# Mutating a nanobody against YmgB/AriR

The target, biofilm development protein YmgB/AriR from Pseudomonadota: MSIHYLTDSETQNLEKVSIVLGRCVIDLLVRKKIVNTDNILSQIVAEMEKSSDSDEFQLYRTTLEFVGTLSK

The starting binder, a 126-residue nanobody: QVQLVESGGGLVQAGGSLRLSCAASGRTGSISSMGWFRQAQGKEREFVATILVNVGFKYYTNSVKGRFTISRDDATNTVYLQMNSLKPEDTAIYYCAAMVLSLGPGGVIREEYEYWGQGTQVTVSS

Predicted complex (target, then binder):
Amino acid sequence: MSIHYLTDSETQNLEKVSIVLGRCVIDLLVRKKIVNTDNILSQIVAEMEKSSDSDEFQLYRTTLEFVGTLSK
Amino acid sequence: QVQLVESGGGLVQAGGSLRLSCAASGRTGSISSMGWFRQAQGKEREFVATILVNVGFKYYTNSVKGRFTISRDDATNTVYLQMNSLKPEDTAIYYCAAMVLSLGPGGVIREEYEYWGQGTQVTVSS
């Protein structure tokens, strides 16, 4: 069972974050949804909620925080 | 500079409830998420729960899922931890923490809980 938790500091690779973001945009396009910040953020959340792997969960969580912070 | 102040800790019997509060003040605009960690005597500090400020997403460590709820009041920059069905193993000092993101050279995203409160003791008696 994967445990989803944070330590007091983490690092992540921007290239991996970019791949996640790209996959989310592609999924929106396949489903014929508008590509905008709200839909991108919602798609990242959907992938996080399906994640069973701790590393995958943390990558999506970082992507969500990063995109959410930059888009405000 | 951000300051975090916790309150709401105390002594409670097993099965009881407590609500912790964490008020953030200062330059809070750089904070990406706020959350709770806890440290029991003789143990390492562990993650409990966090809420992402800009999107409202919440997540928890497995041992507290279904029992603890994190929430945030945007108007007051206050985060709450509602703790129900408390167990003796929940006994710890609970710390509020705020995360800051930065992008460094080489495409390294650094996530750091840069700001911490002083902690509030929660004691659950059996």
């Amino acid at each position: 069972m994967s445990i989803h938790y944070l330590t007091d500091s983490e690092t992540q690779n921007l290239e991996k974050v970019s791949i996640v973001l790209g996959r989310c945009v592609i999924d929106l396009l396949v489903r014929k949804k508008i590509v905008n910040t709200d839909n991108i953020l919602s798609q990242i959340v959907a992938e996080m909620e399906k994640s069973s792997d701790s590393d995958e969960f943390q990558l999506y969580r970082t992507t969500l925080e990063f995109v959410g912070t930059l888009s405000k | 500079q951000v300051q975090l102040v916790e309150s709401g800790g105390g002594l409670v019997q097993a099965g009881g409830s407590l609500r912790l509060s964490c008020a953030a003040s200062g330059r809070t605009g750089s904070i990406s998420s706020m959350g709770w960690f806890r440290q029991a005597q003789g143990k390492e500090r562990e993650f409990v729960a966090t809420i992402l400020v800009n999107v409202g997403f919440k997540y928890y460590t497995n041992s507290v899922k279904g029992r603890f709820t994190i929430s945030r009041d945007d108007a007051t920059n206050t985060v709450y931890l509602q703790m129900n069905s408390l167990k003796p193993e929940d006994t710890a000092i609970y710390y509020c923490a705020a995360m800051v993101l930065s992008l460094g050279p080489g495409g390294v995203i650094r996530e750091e809980y840069e700001y911490w409160g002083q902690g509030t003791q929660v004691t659950v008696s059996s």

All structures and binding effects described here were predicted by computer, and none was measured in a laboratory. Residues are numbered sequentially along each chain, without an antibody numbering scheme.

The site was a largely helical surface mixing charged and nonpolar side chains. In the starting model, the nanobody's Ser33 (CDR1) hydrogen-bonded to target Glu65, while its Phe57 and Tyr59 (CDR2) lay against target Val45, Leu64 and Arg61. CDR3 made backbone hydrogen bonds with the target's N-terminal region and packed around target Phe66. All mutations were in the binder, and each mutant was made from, and compared with, the best design so far.

Mutant 1. With N54L in CDR2 and L103V in CDR3, computed binding fell sharply. Binder Asn54 had only grazed target Gly68, Thr69 and Lys72, and binder Leu103 had brushed target Leu14 and Phe66. The mutant could not be placed reliably on the target, a loss that such light contacts did not explain.

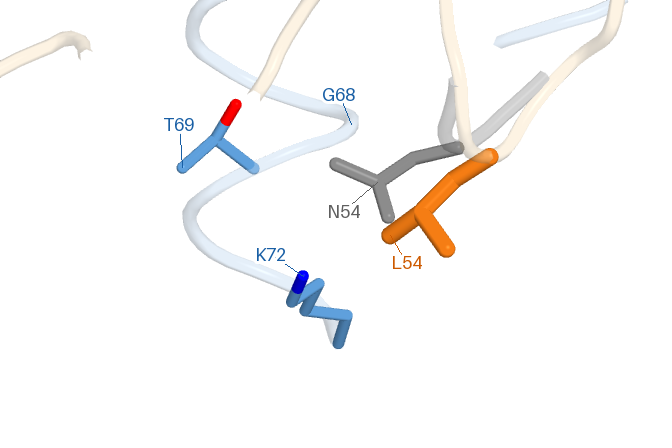
N54L laid onto the earlier pose near target Gly68, Thr69 and Lys72, with the old side chain gray, the new one orange and target residues blue. Throughout, dashed lines are the polar contacts of just the one model drawn; the text goes by what most predictions agree on, which may be fewer bonds.

Mutant 2. The pair I31V (CDR1) and Y59L (CDR2) was predicted to bind worse, and its position on the target was uncertain. Binder Ile31 had no stable contact, whereas Tyr59 had packed against target Arg61 and hydrogen-bonded to it. Leucine has neither ring nor hydroxyl, making Y59L the likelier cause.

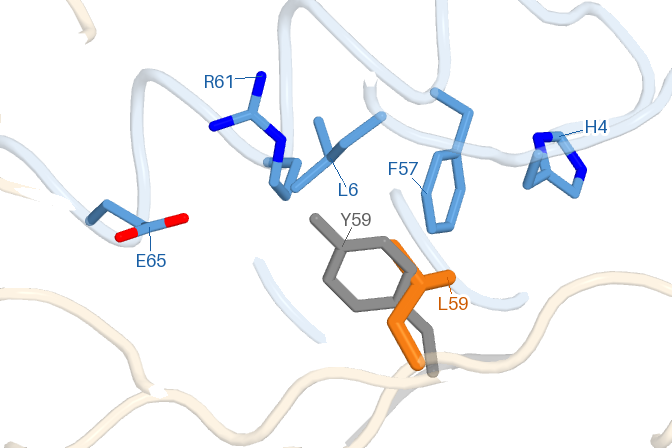
Y59L laid onto the earlier pose near target Phe57, Arg61 and Glu65.

Mutant 3. Combining S33K (CDR1) with I109Q (CDR3) was expected to hurt badly, and no dependable complex emerged. Binder Ser33 had hydrogen-bonded to target Glu65. Binder Ile109 had paired its backbone with target Gln12 and packed against Leu14, Val17 and Phe66. Lysine may have been too long, or glutamine too polar for those hydrophobic neighbors.

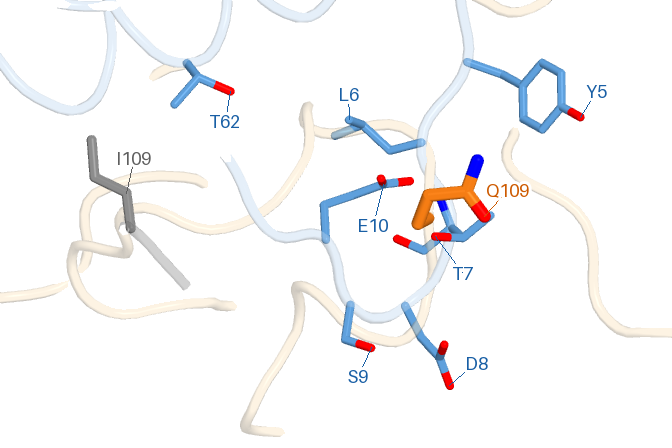
I109Q laid onto the earlier pose near target Leu6, Glu10 and Thr62.

Mutant 4. On its own, I109V in CDR3 greatly underperformed in silico, leaving the binding mode unresolved. Valine keeps isoleucine's branching and hydrophobicity but is one carbon shorter. The result suggested that filling the space beside target Leu14, Val17 and Phe66 required that extra reach.

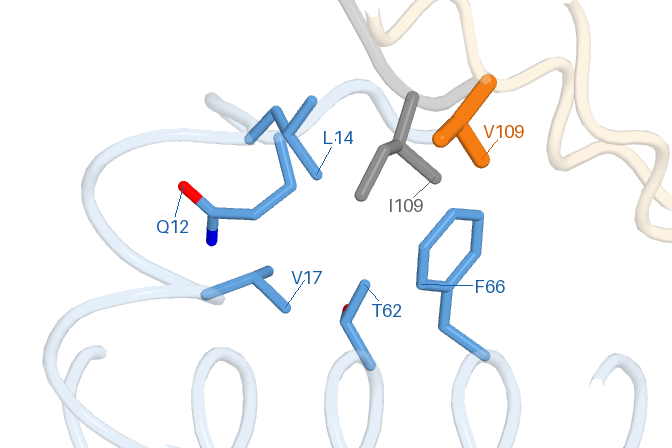
I109V laid onto the earlier pose near target Leu14, Val17 and Phe66.

Mutant 5. Computed binding went up with L101I and E111D, both in CDR3. Binder Ile101 kept leucine's packing against target Glu65 and Phe66 and added Thr69, while binder Leu103 settled against Phe66. The shorter Asp111 retained its hydrogen bond and packing with target Thr62, but lost the salt bridge to Arg61 and the backbone bond to Glu10. Better packing may have outweighed those losses, though neither mutation was tested alone. Both were carried forward.

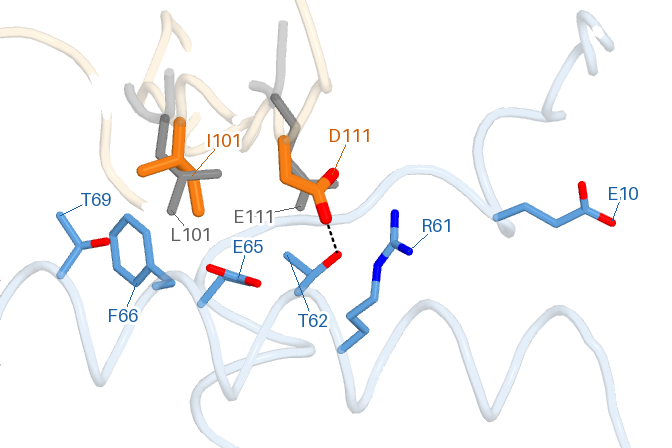
L101I and E111D with target Arg61, Thr62, Glu65, Phe66 and Thr69.

Mutant 6. The CDR3 mutations G107M and I109T were predicted to bind much worse, with no trustworthy placement. Binder Gly107 had made a backbone hydrogen bond to target Leu14, and Ile109 had rested against target Asn13, Val17, Thr62 and Phe66. Threonine is a polar counterpart of valine, so mutant 4 suggested that I109T alone could account for the drop.

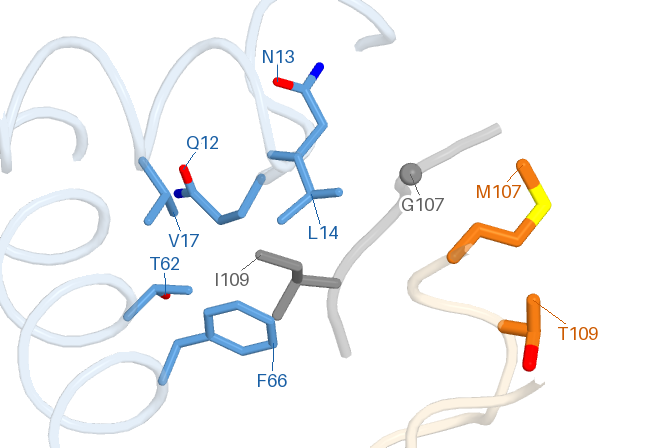
I109T and G107M laid onto the earlier pose near target Leu14, Val17 and Phe66.

Mutant 7. Together, N54T and Y59E in CDR2 lowered computed binding steeply and left the complex ill defined. In the best design so far, binder Asn54 hydrogen-bonded to the backbone of target Thr69 and Ser71. Binder Tyr59 now covered target Val45, Met48 and Leu64 and hydrogen-bonded to Glu65. Glutamate probably suited neither that nonpolar patch nor its acidic neighbor.

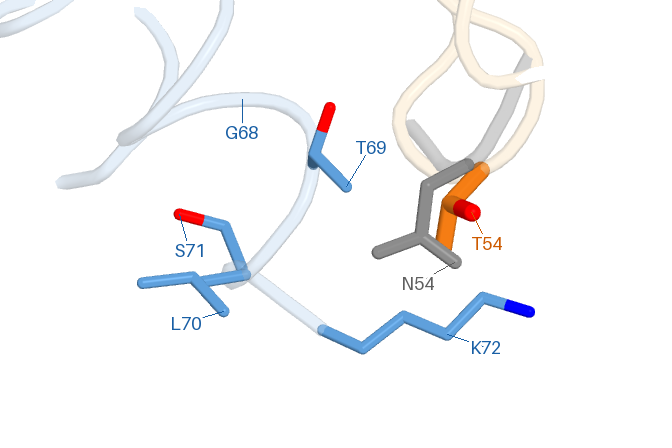
N54T laid onto the earlier pose near target Thr69, Ser71 and Lys72.

Mutant 8. The CDR3 mutation Y113D was predicted to bind better. Binder Tyr113 had only skimmed target Arg61 and Glu65, and aspartate made no lasting contact, but the nanobody shifted. Its framework residues Phe37 and Phe47 gained packing against target Arg61 and Phe57, respectively, and its Ser32 traded contact with Thr69 for a hydrogen bond to Glu65. Binder Leu52 and Val55 lost packing on target Gly68 and Ser71. The benefit seemed indirect, perhaps because removing the ring allowed a better seating. Y113D was kept.

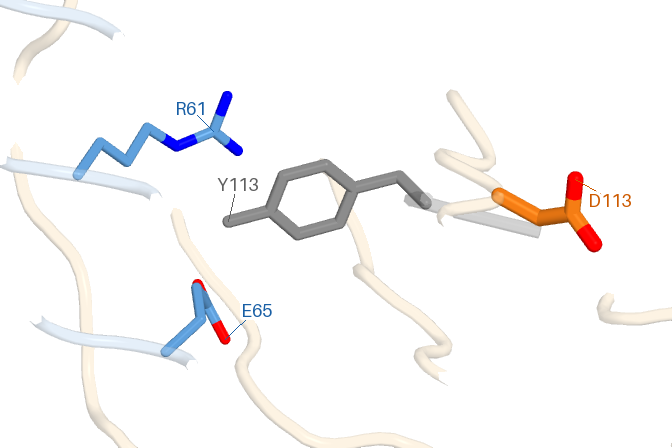
Y113D with target Arg61 and Glu65.

Mutant 9. Pairing V108G with E114Y in CDR3 sent computed binding far down. Binder Val108 had packed against target Leu6 and Glu10, whereas glycine made only glancing contacts. Binder Glu114 had formed a salt bridge with target Arg61, which tyrosine replaced with a neutral hydrogen bond. Either loss could have been responsible.

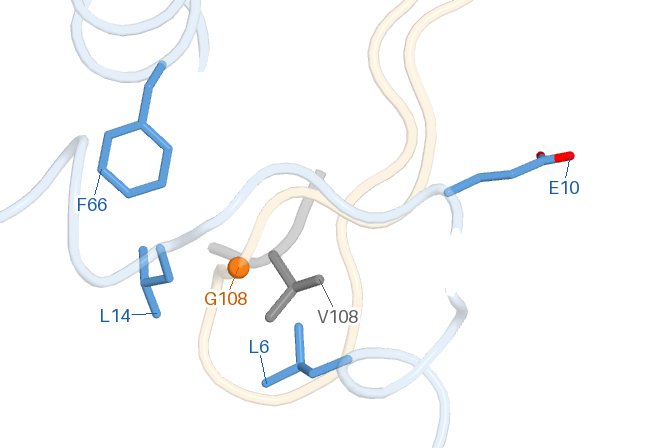
V108G with target Leu6, Glu10 and Leu14.

Mutant 10. S32L (CDR1) with L103R (CDR3) underperformed severely in silico, and no convincing complex formed. Leucine could not replace the side-chain hydrogen bonding of binder Ser32, whose partner was target Glu65. Arginine put a charge where binder Leu103 had packed against target Thr69 and Leu70. Both were plausible mismatches in polarity.

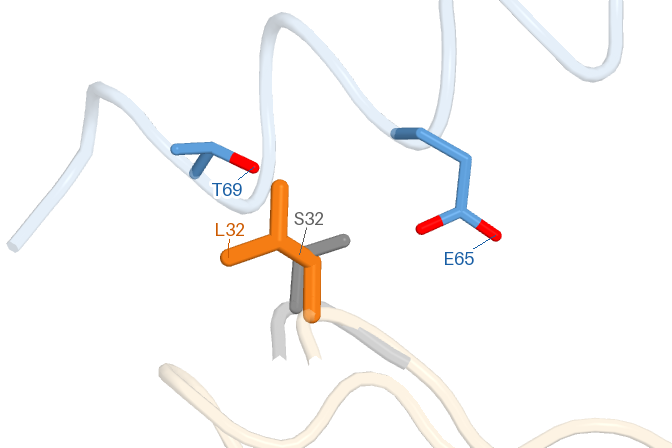
S32L with target Glu65 and Thr69.

Mutant 11. A large loss of binding was predicted for F57I (CDR2) with P105F (CDR3), whose orientation remained uncertain. The ring of binder Phe57 had lain across target Leu41, Ser42 and Val45, a surface that isoleucine might cover poorly. Binder Pro105 had no persistent contact, but replacing it could have altered the loop.

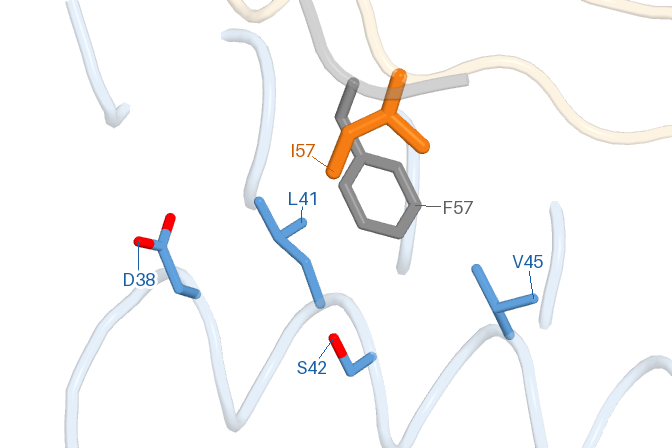
F57I with target Leu41, Ser42 and Val45.

Mutant 12. G29S (CDR1) and P105V (CDR3) left computed binding essentially unchanged and were not kept. Neither position held a steady contact before or after. New packing of binder Val55 on target Gly68 and binder Glu112 on target Thr62 brought no net gain. Proline thus appeared dispensable, which pointed toward F57I, or the bulk of Phe105, in mutant 11.

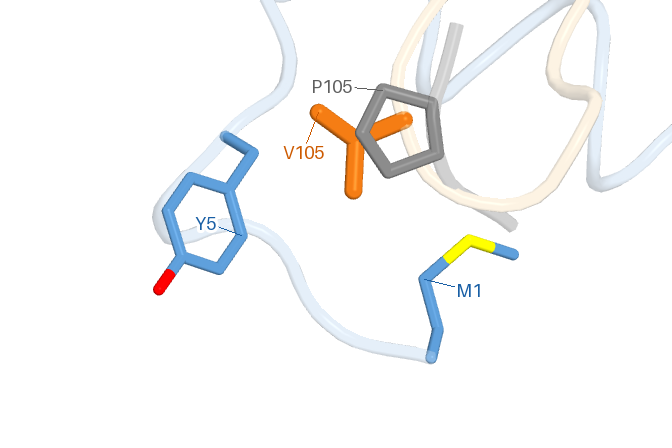
P105V with target Met1 and Tyr5.

Mutant 13. The CDR3 pair L103S and G107F performed about equally in silico and was set aside. Binder Phe107 packed against target Met1, Asn13, Leu14 and Phe66, where glycine had scarcely made contact. Binder Ser103, however, gave up leucine's packing on target Thr69 and Leu70. Other contacts came and went, including losses at target Glu65, and the effects may have canceled.

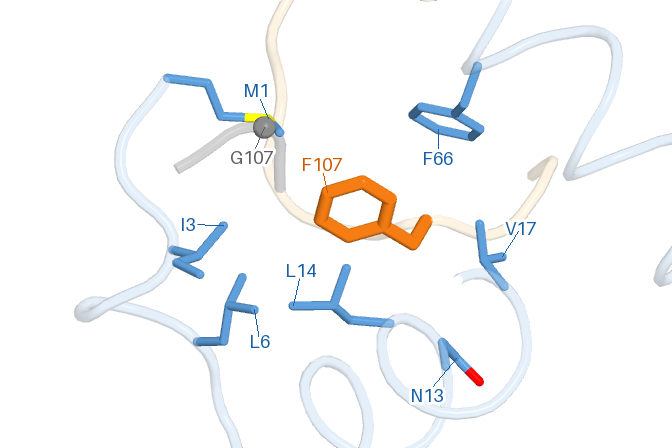
G107F with the old binder laid onto the new pose, near target Met1, Asn13, Leu14 and Phe66.

Mutant 14. L52W (CDR2) with E114Y (CDR3) was expected to hurt greatly, and no reliable fit was found. Binder Leu52 had nestled against target Leu41 and Leu64, where tryptophan may have been too large. The mutant also lacked the charge for the salt bridge to target Arg61, as mutant 9 had.

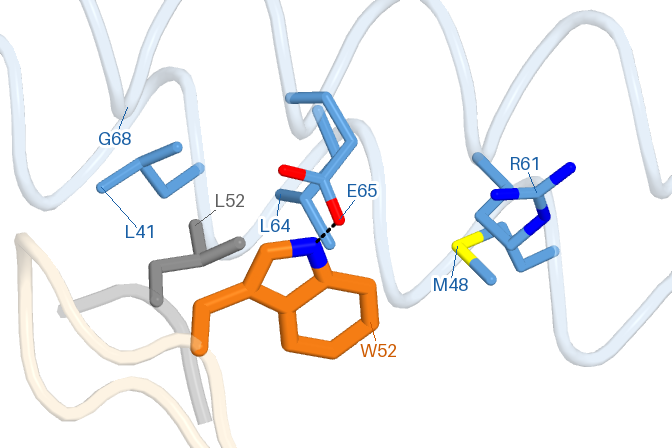
L52W with target Leu41, Leu64 and Glu65.

Mutant 15. Computed binding dropped heavily with V55F (CDR2) and G107L (CDR3), and the placement became doubtful. Binder Val55 had lightly met target Leu41, Gly68 and Ser71, and binder Gly107 had brushed target Phe66. Since position 107 had accepted phenylalanine in mutant 13, crowding at position 55 seemed the likelier explanation.

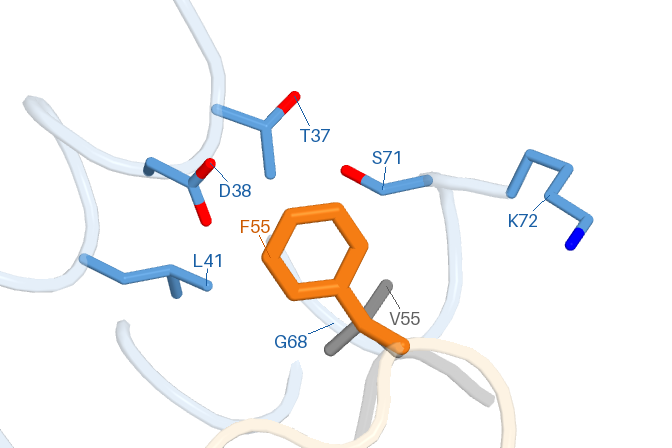
V55F with target Leu41, Gly68 and Ser71.

Mutant 16. N54T (CDR2) with E112R (CDR3) made no appreciable difference to predicted binding and was not retained. Binder Thr54 packed against target Lys72 in place of asparagine's hydrogen bond to the Thr69 backbone. Binder Arg112 packed against target Thr62, which glutamate had only grazed. This tolerance of N54T made Y59E the stronger suspect in mutant 7, although the pose had since shifted.

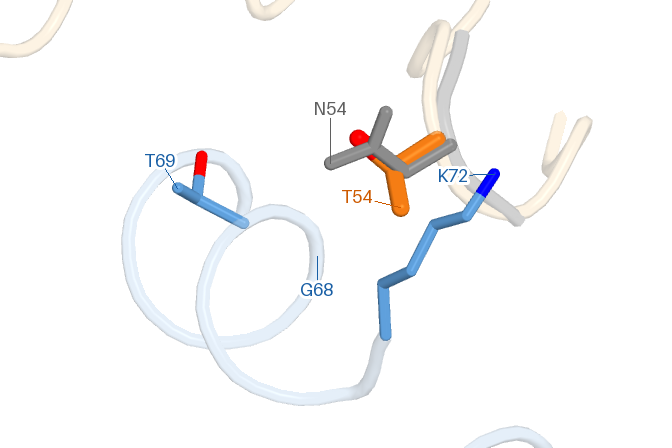
N54T with target Gly68, Thr69 and Lys72.

Mutant 17. With I101E and E114Q in CDR3, the nanobody was predicted to bind worse. Binder Ile101 had packed against target Glu65, whereas glutamate lay against Thr69, perhaps repelled by the like charge. Neutral Gln114 lost the salt bridge to target Arg61, and binder Leu103 lost its packing on target Leu70.

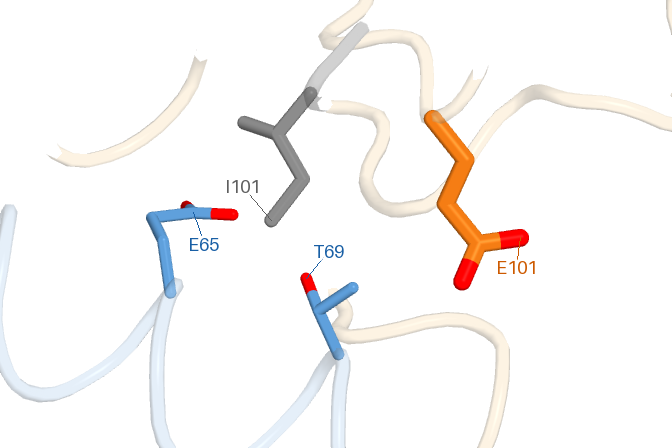
I101E with target Glu65 and Thr69.

Mutant 18. The CDR3 combination M99S and V108G outperformed the best design so far in silico, and both were kept. Binder Met99 had merely packed against target Glu65, but serine hydrogen-bonded to both Arg61 and Glu65. Binder Ser33 and Leu52 gained packing on Glu65, while Ser32 lost its bond there. Gly108 again gave up packing on target Leu6 and Glu10. A small hydroxyl side chain plausibly suited the charged pair, though M99S was never isolated. The tolerance of V108G implicated E114Y in mutant 9.

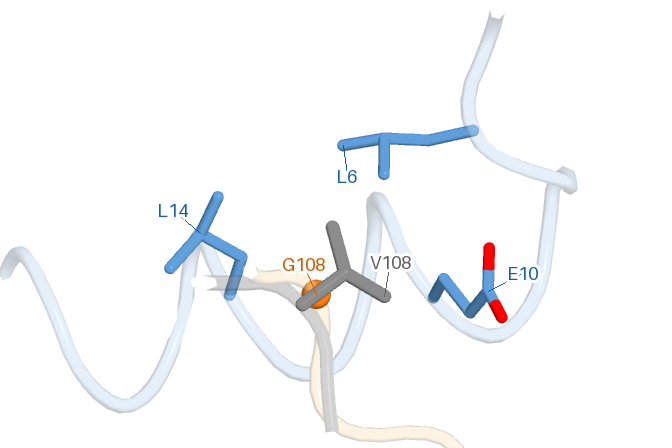
V108G with target Leu6, Glu10 and Leu14.

Mutant 18 was the best design overall, carrying M99S, L101I, V108G, E111D and Y113D. It was predicted to bind far better than the starting nanobody, with moderate confidence in the modelled interface.

Its sequence: QVQLVESGGGLVQAGGSLRLSCAASGRTGSISSMGWFRQAQGKEREFVATILVNVGFKYYTNSVKGRFTISRDDATNTVYLQMNSLKPEDTAIYYCAASVISLGPGGGIRDEDEYWGQGTQVTVSS

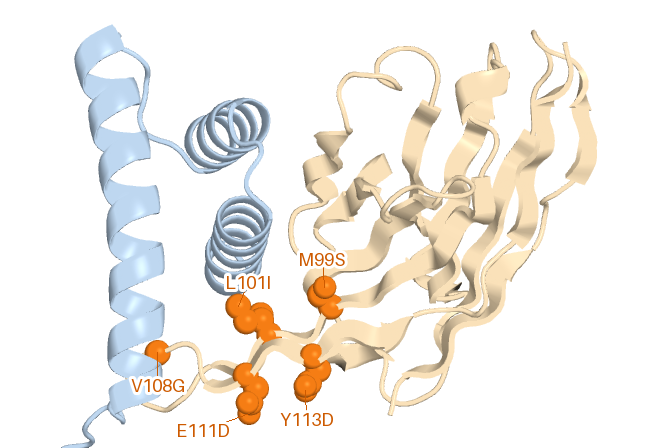
The whole final complex, with the target pale blue, the binder pale orange and side chains that differ from the start as orange spheres.

The predictions favored a binder that covered two hydrophobic patches and met the charged residues between them with polar groups. At target Val17 and Phe66, they favored isoleucine at binder position 109, the clearest requirement because even valine alone was costly. Binder Ile101 and Leu103 extended that packing over Phe66 and Leu70. At target Leu41, Val45, Met48 and Leu64, they favored keeping binder Leu52 and the rings of Phe57 and Tyr59, although this evidence came from double mutants.

For target Arg61 and Glu65, the predictions favored small hydrogen-bonding side chains at binder positions 33 and 99 and an acid at 114, since every mutant that removed that acid fared worse. At 113, they favored aspartate over tyrosine, apparently through the seating of the whole nanobody. Changes to avoid were shorter or polar residues at 109, neutral residues at 114 and, more tentatively, extra bulk at 52 and 55 or acids at 59 and 101, close to target Glu65.